# A nanobody against the DAGKc domain of sphingosine kinase B

A lysine flanked by methionine and leucine sits on a β-strand in the DAGKc domain of *Dictyostelium discoideum* sphingosine kinase B. Its side chain offers two kinds of surface, a hydrocarbon stem and a positively charged tip. This domain was the target for a series of variants of a 119-residue nanobody.

Target sequence: PKNRKIRILINPKSGKKESHNIFKEVEQLFKDSGIKMKLTVTMEPEHAKKIGFKSNIYKYDTVVFISGDGLLHEFINGLLSREDYEDAKKIPLALIPAGTGNGLANSIGLQDPMSAALAILRGFTKPLDVCIVQQPT

Starting nanobody: EVQLVESGGGVVQPGGSLRLSCAASGSTSNIYWMYWYRQAAGIERELIATIDDDGIAAYVDSVKGRFTISRDNSENTMYLQMNSLRAEDTGLYYCAAHDSWRDGDLGYWGQGTLVTVSS

Predicted complex (target, then binder):
Amino acid sequence: PKNRKIRILINPKSGKKESHNIFKEVEQLFKDSGIKMKLTVTMEPEHAKKIGFKSNIYKYDTVVFISGDGLLHEFINGLLSREDYEDAKKIPLALIPAGTGNGLANSIGLQDPMSAALAILRGFTKPLDVCIVQQPT
Amino acid sequence: EVQLVESGGGVVQPGGSLRLSCAASGSTSNIYWMYWYRQAAGIERELIATIDDDGIAAYVDSVKGRFTISRDNSENTMYLQMNSLRAEDTGLYYCAAHDSWRDGDLGYWGQGTLVTVSS
């Protein structure tokens, strides 16, 4: 990996502050791989939705969520409302499971944060189109 | 590294307005998030507002609708417009910033600017 930049979203109010601890565990792995990271700690309901709707997502090769499914769902809802939806929907997304309510991560077998982080390093991410098709909740 | 300097604090009557500034200097190229915190006497410092480099802002309920955060990237300066001020808004207001690759640790703090709301 070279010159990758990822955006990471965490919700500190989810679970038992587990998201911060998981970020600390994977941060060194990403840093050692030369990956630049922009960390966002959400602070209000719908914060991830605002980011999905308004942010310059094209600066990043992947958006990573260290959370349950909720942040991912908020972000997708914002992203689908964009004027540039046809391009924005192609952004690679990845989930590193944390806390409760990780239905998507459980259904695809990604229950271990370090295994999820290694998959991100190897480029195993999914475009939004795939995530939309597989959103039962 | 990064230095943050707040200004604009003062004494104002209830219902009044103040505009705080936070100027950042030093190695500012990786500062994507900036924050306002406040601390009333005897209380722990609380986060009240944040803004990122895309201009996306978020607020706690107690200030939403009354305070507006904004950012001038060309001058590396963040602002907090405080309207409809109340006595409970009295306190030290801190600017904070965070390196984009550090988790949970804000990294940089200003020295604070005092806001007093009294008649």

All structures here were modeled, and every statement about binding is a prediction drawn from those models, with nothing measured. Each candidate was made from, and compared with, the best design so far, called the reference. Numbering runs sequentially along each chain and follows no antibody scheme.

## Candidate 1: H98Q

With H98Q in the binder's CDR3, the predicted strength of the complex stayed about as before. Neither the start nor this candidate could be placed reliably on the target, so no contacts explained the effect of trading an imidazole ring for an amide. The start remained the reference.

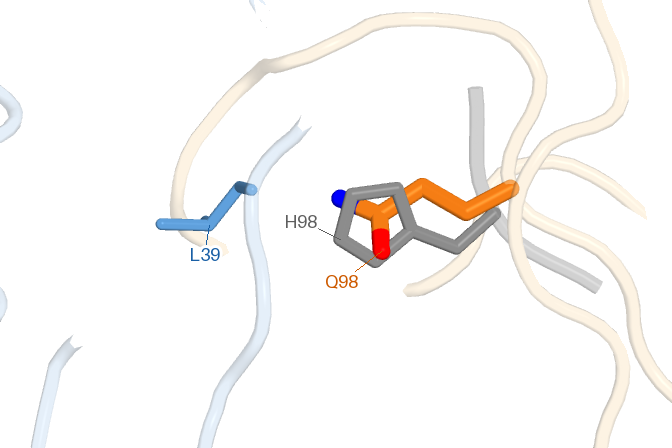
H98Q beside target L39, with the old side chain in gray, the new one in orange and the target in blue. The close-ups each come from a single predicted structure, whose polar contacts are dashed; the text goes by what most predictions agree on, which may be fewer bonds.

## Candidate 2: Y59F

Benchmarked against the reference, the Y59F variant ranked about equally for predicted binding. The swap removed a hydroxyl from an aromatic ring in CDR2. The binding geometry remained uncertain, and tyrosine was retained.

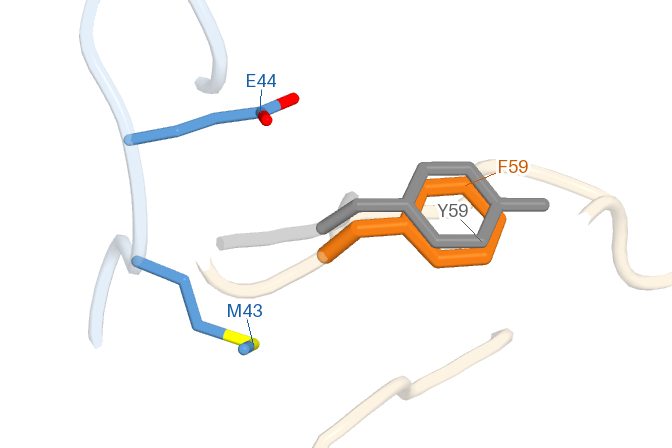
Y59F with target M43 and E44.

## Candidate 3: D53S and G104S

Under D53S and G104S, predicted affinity went down. CDR2 lost a negative charge, while CDR3 exchanged a flexible glycine for a small polar residue. Without a dependable pose, the decline could not be traced to either swap, and the pair was set aside.

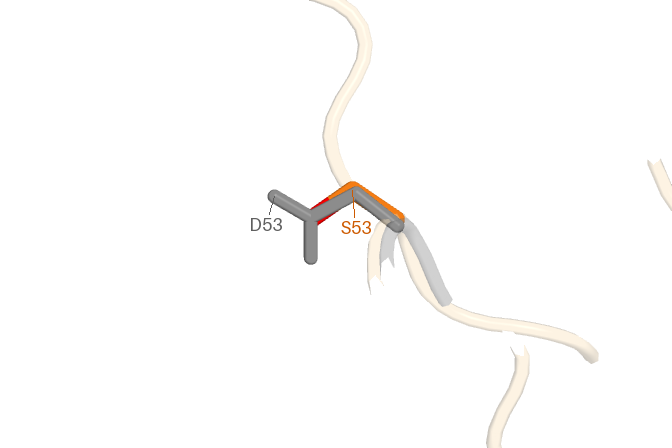
D53S, with the old binder laid onto the new pose and no target residue near enough to draw.

## Candidate 4: Y32F, D52T and D103R

For Y32F, D52T and D103R together, modeled binding was lower. The swaps removed a hydroxyl in CDR1, neutralized an acid in CDR2 and reversed a charge in CDR3. A more positive binder may have suited this lysine-rich target poorly, but no trustworthy contacts supported that inference. The reference was unchanged.

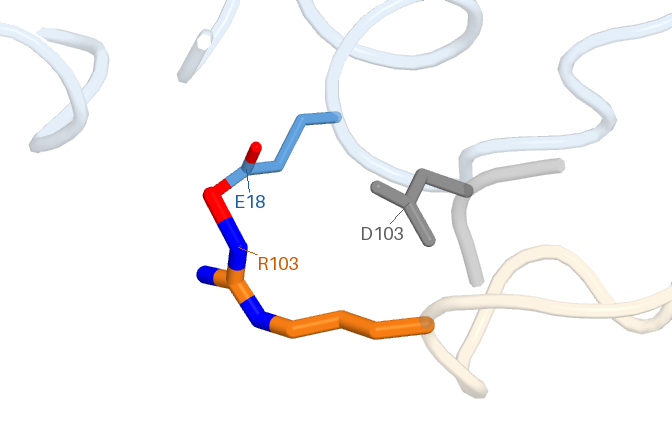
D103R near target E18, with the old binder superimposed on the new pose.

## Candidate 5: Y32W, S100I and D103Y

Introduced into the binder, Y32W, S100I and D103Y compromised the predicted affinity. Each put a larger, more hydrophobic side chain into CDR1 or CDR3. The nanobody still had no well-defined placement, which left the loss unexplained, and none of the swaps was kept.

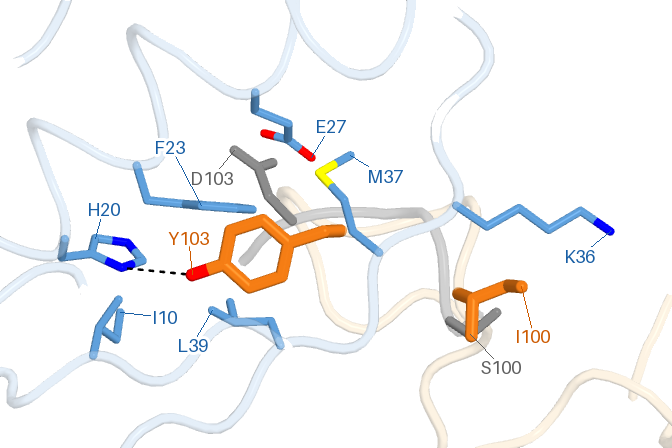
D103Y and S100I among target residues including F23, E27, K36 and M37, with the old binder laid onto the new pose.

## Candidate 6: Y32N, H98Q and G104S

Owing to Y32N, H98Q and G104S, the modeled complex strengthened, and a credible pose emerged. In CDR1, N32 rested against the target's strand lysine, K38. In CDR3, Q98 grazed target L39, while S104 lay against F23 on a target helix and hydrogen-bonded to its neighbors K24 and E27.

Serine's hydroxyl can both donate and accept hydrogen bonds, which plausibly suited a spot between a lysine and a glutamate. Still, no single swap could take the credit: H98Q alone had made little difference, and G104S had fared worse when paired with D53S. All three were carried forward in the new reference.

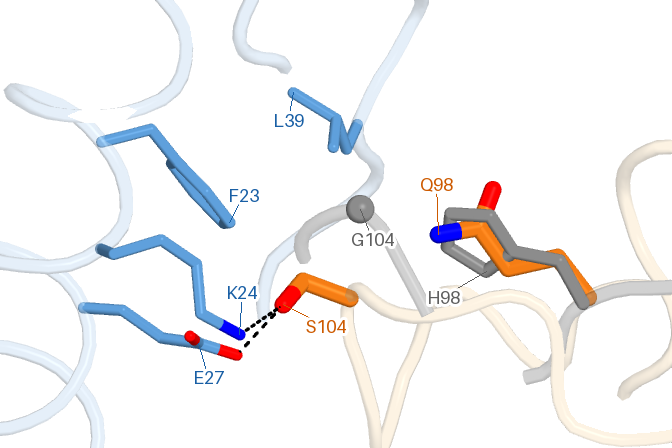
G104S and H98Q with target F23, K24, E27 and L39, the old binder overlaid on the new pose.

## Candidate 7: D103Y

Set against the new reference, the D103Y variant ranked slightly lower for predicted binding. The CDR3 aspartate had only brushed target E27 and K31, whereas tyrosine packed against E27 and Q28.

Contacts also moved elsewhere. Binder W101 left target M37 for K31, G34 and I35. In CDR2, I56 lost its contact with target K50, and the backbone of Y59 lost its hydrogen bond to target E44. The bulky ring may have gained local packing at the expense of the overall fit, and it was not kept.

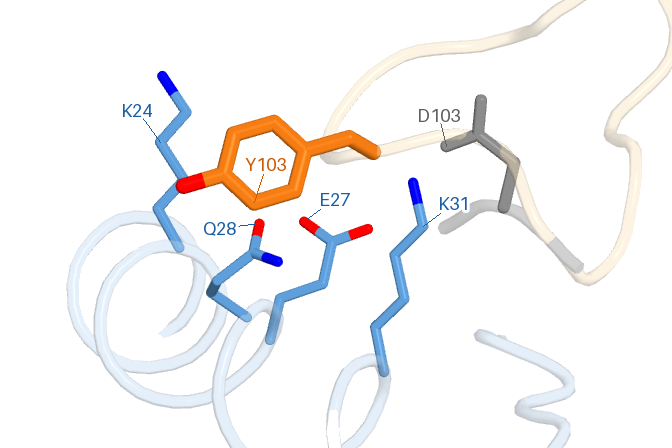
D103Y with target K24, E27, Q28 and K31, the old binder laid onto the new pose.

## Candidate 8: N32Q, Y59M and S104N

Under N32Q, Y59M and S104N, computed affinity fell steeply, and the pose was no longer reliable. In the reference, binder N32 had touched target K38, the Y59 backbone had bonded to target E44, and S104 had engaged target F23, K24 and E27. Longer side chains at 32 and 104 may have fitted poorly, but with every CDR altered the cause was not isolated. The swaps were discarded.

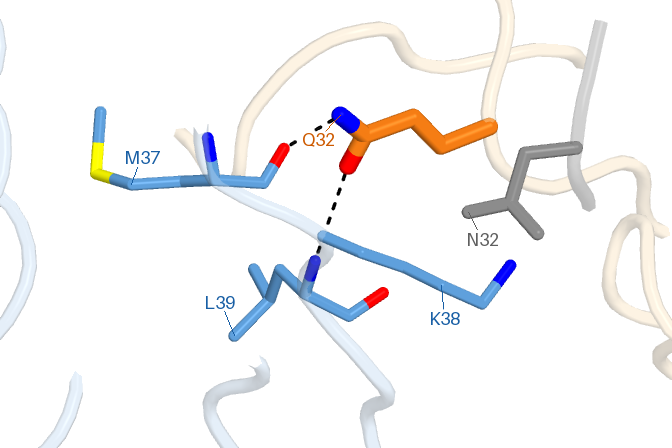
N32Q beside target M37, K38 and L39.

## Candidate 9: D53S

For D53S alone, predicted binding was far lower. This CDR2 aspartate had formed salt bridges with target K38 and K59, and without it the nanobody had no settled placement. Serine can form hydrogen bonds but cannot offset a lysine's charge, so the carboxylate probably served as an anchor. The same swap had been part of the decline in candidate 3. D53 stayed.

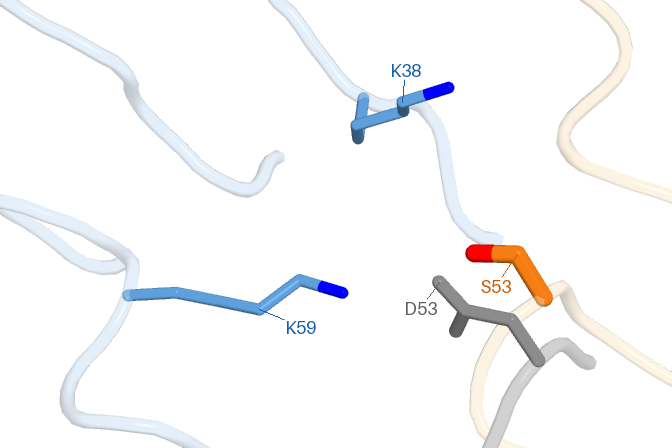
D53S with target K38 and K59.

## Candidate 10: S100E

Introduced into CDR3, S100E left the expected affinity roughly conserved. Serine had made only glancing contact with target M37, while glutamate reached target K36 to form a salt bridge. Binder W101 also gained a hydrogen bond to the target's M37 backbone and packing against L39.

In exchange, binder N32 and W33 stopped packing against target K38, and binder D54 lost its hydrogen bond to the backbone of target N56. Gains and losses apparently canceled, and the reference kept S100.

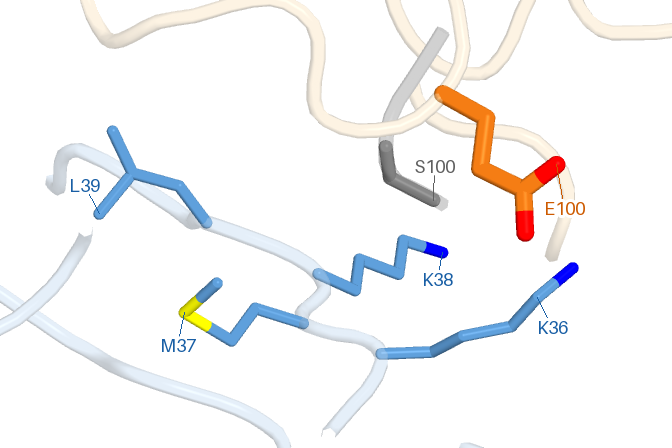
S100E alongside target K36, M37, K38 and L39.

## Candidate 11: W33T

Owing to W33T, the complex was predicted to strengthen. The CDR1 tryptophan had packed against target K38 and T40, with hydrogen bonds to T40 and the L39 backbone. Threonine scarcely reached K38.

However, binder Q98 now hydrogen-bonded to that same L39 backbone, and binder D54 settled against target N56. Removing the large indole may have let the neighboring loops seat more favorably, outweighing the contacts it had made itself. T33 entered the reference.

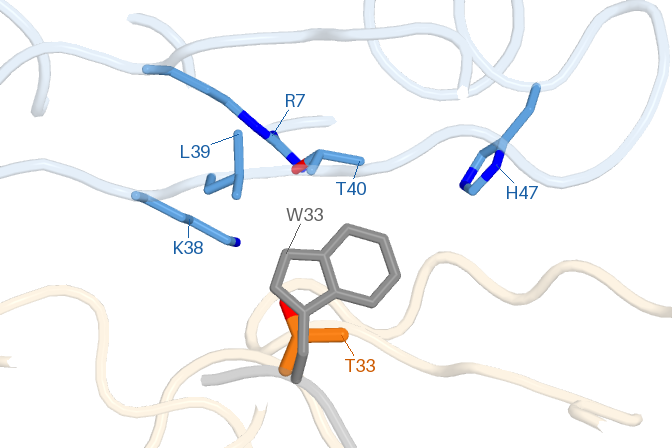
W33T with target R7, K38, L39, T40 and H47.

## Candidate 12: N32D and D103P

Compared with the reference, the variant carrying N32D and D103P ranked higher for predicted binding. In CDR1, aspartate preserved asparagine's size and its packing against target K38 while adding a salt bridge to target K5. In CDR3, D103 had by now come to lie near the like charge of target E27. Proline removed that pairing and fitted its compact, nonpolar ring against target F23, E27, M37 and L39.

Elsewhere, binder N30 gained a hydrogen bond to target K36, and target K38 gained packing from binder D52 and a salt bridge from binder D54. Both swaps made chemical sense, although their contributions were not separated. Both were carried forward.

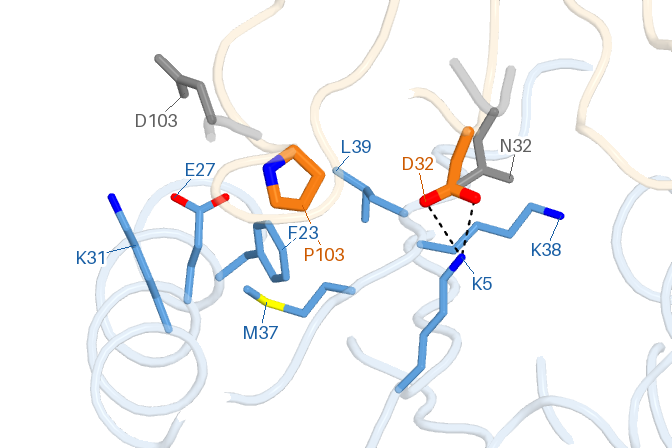
D103P and N32D among target residues including K5, F23, E27, M37, K38 and L39.

## Candidate 13: T50Q, A58R and Q98V

Under T50Q, A58R and Q98V, modeled affinity dropped sharply. In CDR2, T50 had rested on target M43, but glutamine found no stable partner. Arginine at binder position 58 kept alanine's contacts with target E44 and H47 and formed a salt bridge to E44, yet gave up M43. In CDR3, valine, which lacks a polar side chain, lost both the hydrogen bond and the packing that Q98 had made with target L39.

Binder framework residue L47 also left M43, and binder D52 parted from target R7 and K38. These losses seemed to outweigh the new salt bridges, including one from binder D105 to target K24. No swap could be blamed alone, and all were dropped.

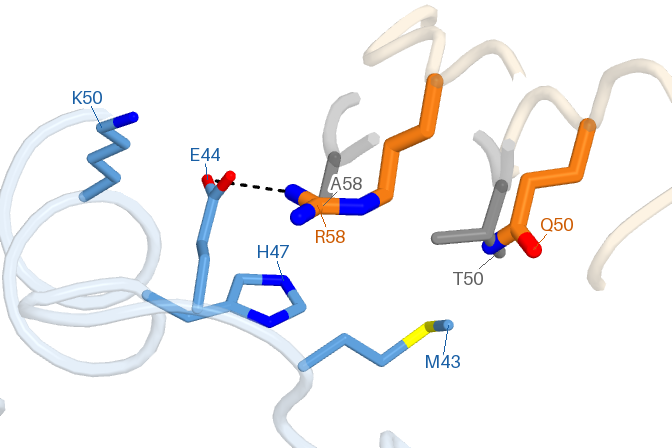
A58R and T50Q with target M43, E44, H47 and K50.

## Candidate 14: T50N

For T50N, computed binding was about steady. Asparagine only skimmed target M43, where threonine had packed, and binder A58 lost its contact with target E44. These particular contacts therefore appeared to matter little. The reference retained T50.

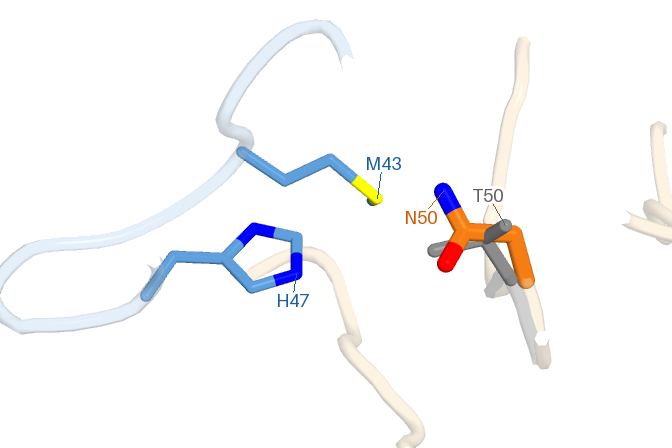
T50N with target M43 and H47.

## The best-ranked design

Candidate 12 was the best overall, carrying Y32D, W33T, H98Q, D103P and G104S relative to the start. Its predicted binding ranked far above that of the starting nanobody, although its interface was modeled with only moderate confidence.

Final nanobody: EVQLVESGGGVVQPGGSLRLSCAASGSTSNIDTMYWYRQAAGIERELIATIDDDGIAAYVDSVKGRFTISRDNSENTMYLQMNSLRAEDTGLYYCAAQDSWRPSDLGYWGQGTLVTVSS

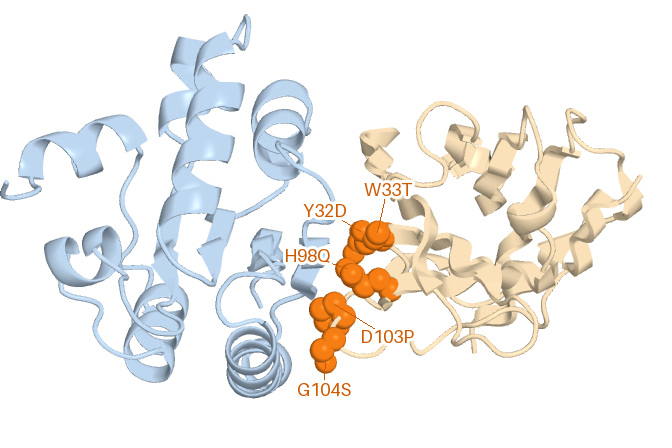
The whole final complex, with the target in pale blue, the binder in pale orange and the side chains that differ from the start as orange spheres.

## What this target wanted from a binder

The predictions favored acidic side chains around target K38 and its basic neighbors. Binder D52, D53 and D54 all formed salt bridges with K38, with D52 also reaching target R7 and the other two reaching target K59. Binder D32 paired with target K5. The evidence was clearest for D53, whose replacement alone was very costly.

Beside the target's helix and strand, the models preferred compact binder residues: proline at 103 against a largely hydrophobic patch, serine at 104 to bond with target E27, and threonine at 33. Glutamine at 98 supplied an amide for the target's L39 backbone. Binder W101 and I56 added further packing, as did L47, T50 and A58 around target M43, although position 50 tolerated asparagine.

The predictions argued against removing the charge at 53 and against bulky aromatics at 33 or 103. Longer side chains at 32, 50, 58 and 104, and valine at 98, were also disfavored, but only as parts of combined swaps. An added salt bridge brought no predicted benefit when established contacts were lost along with it.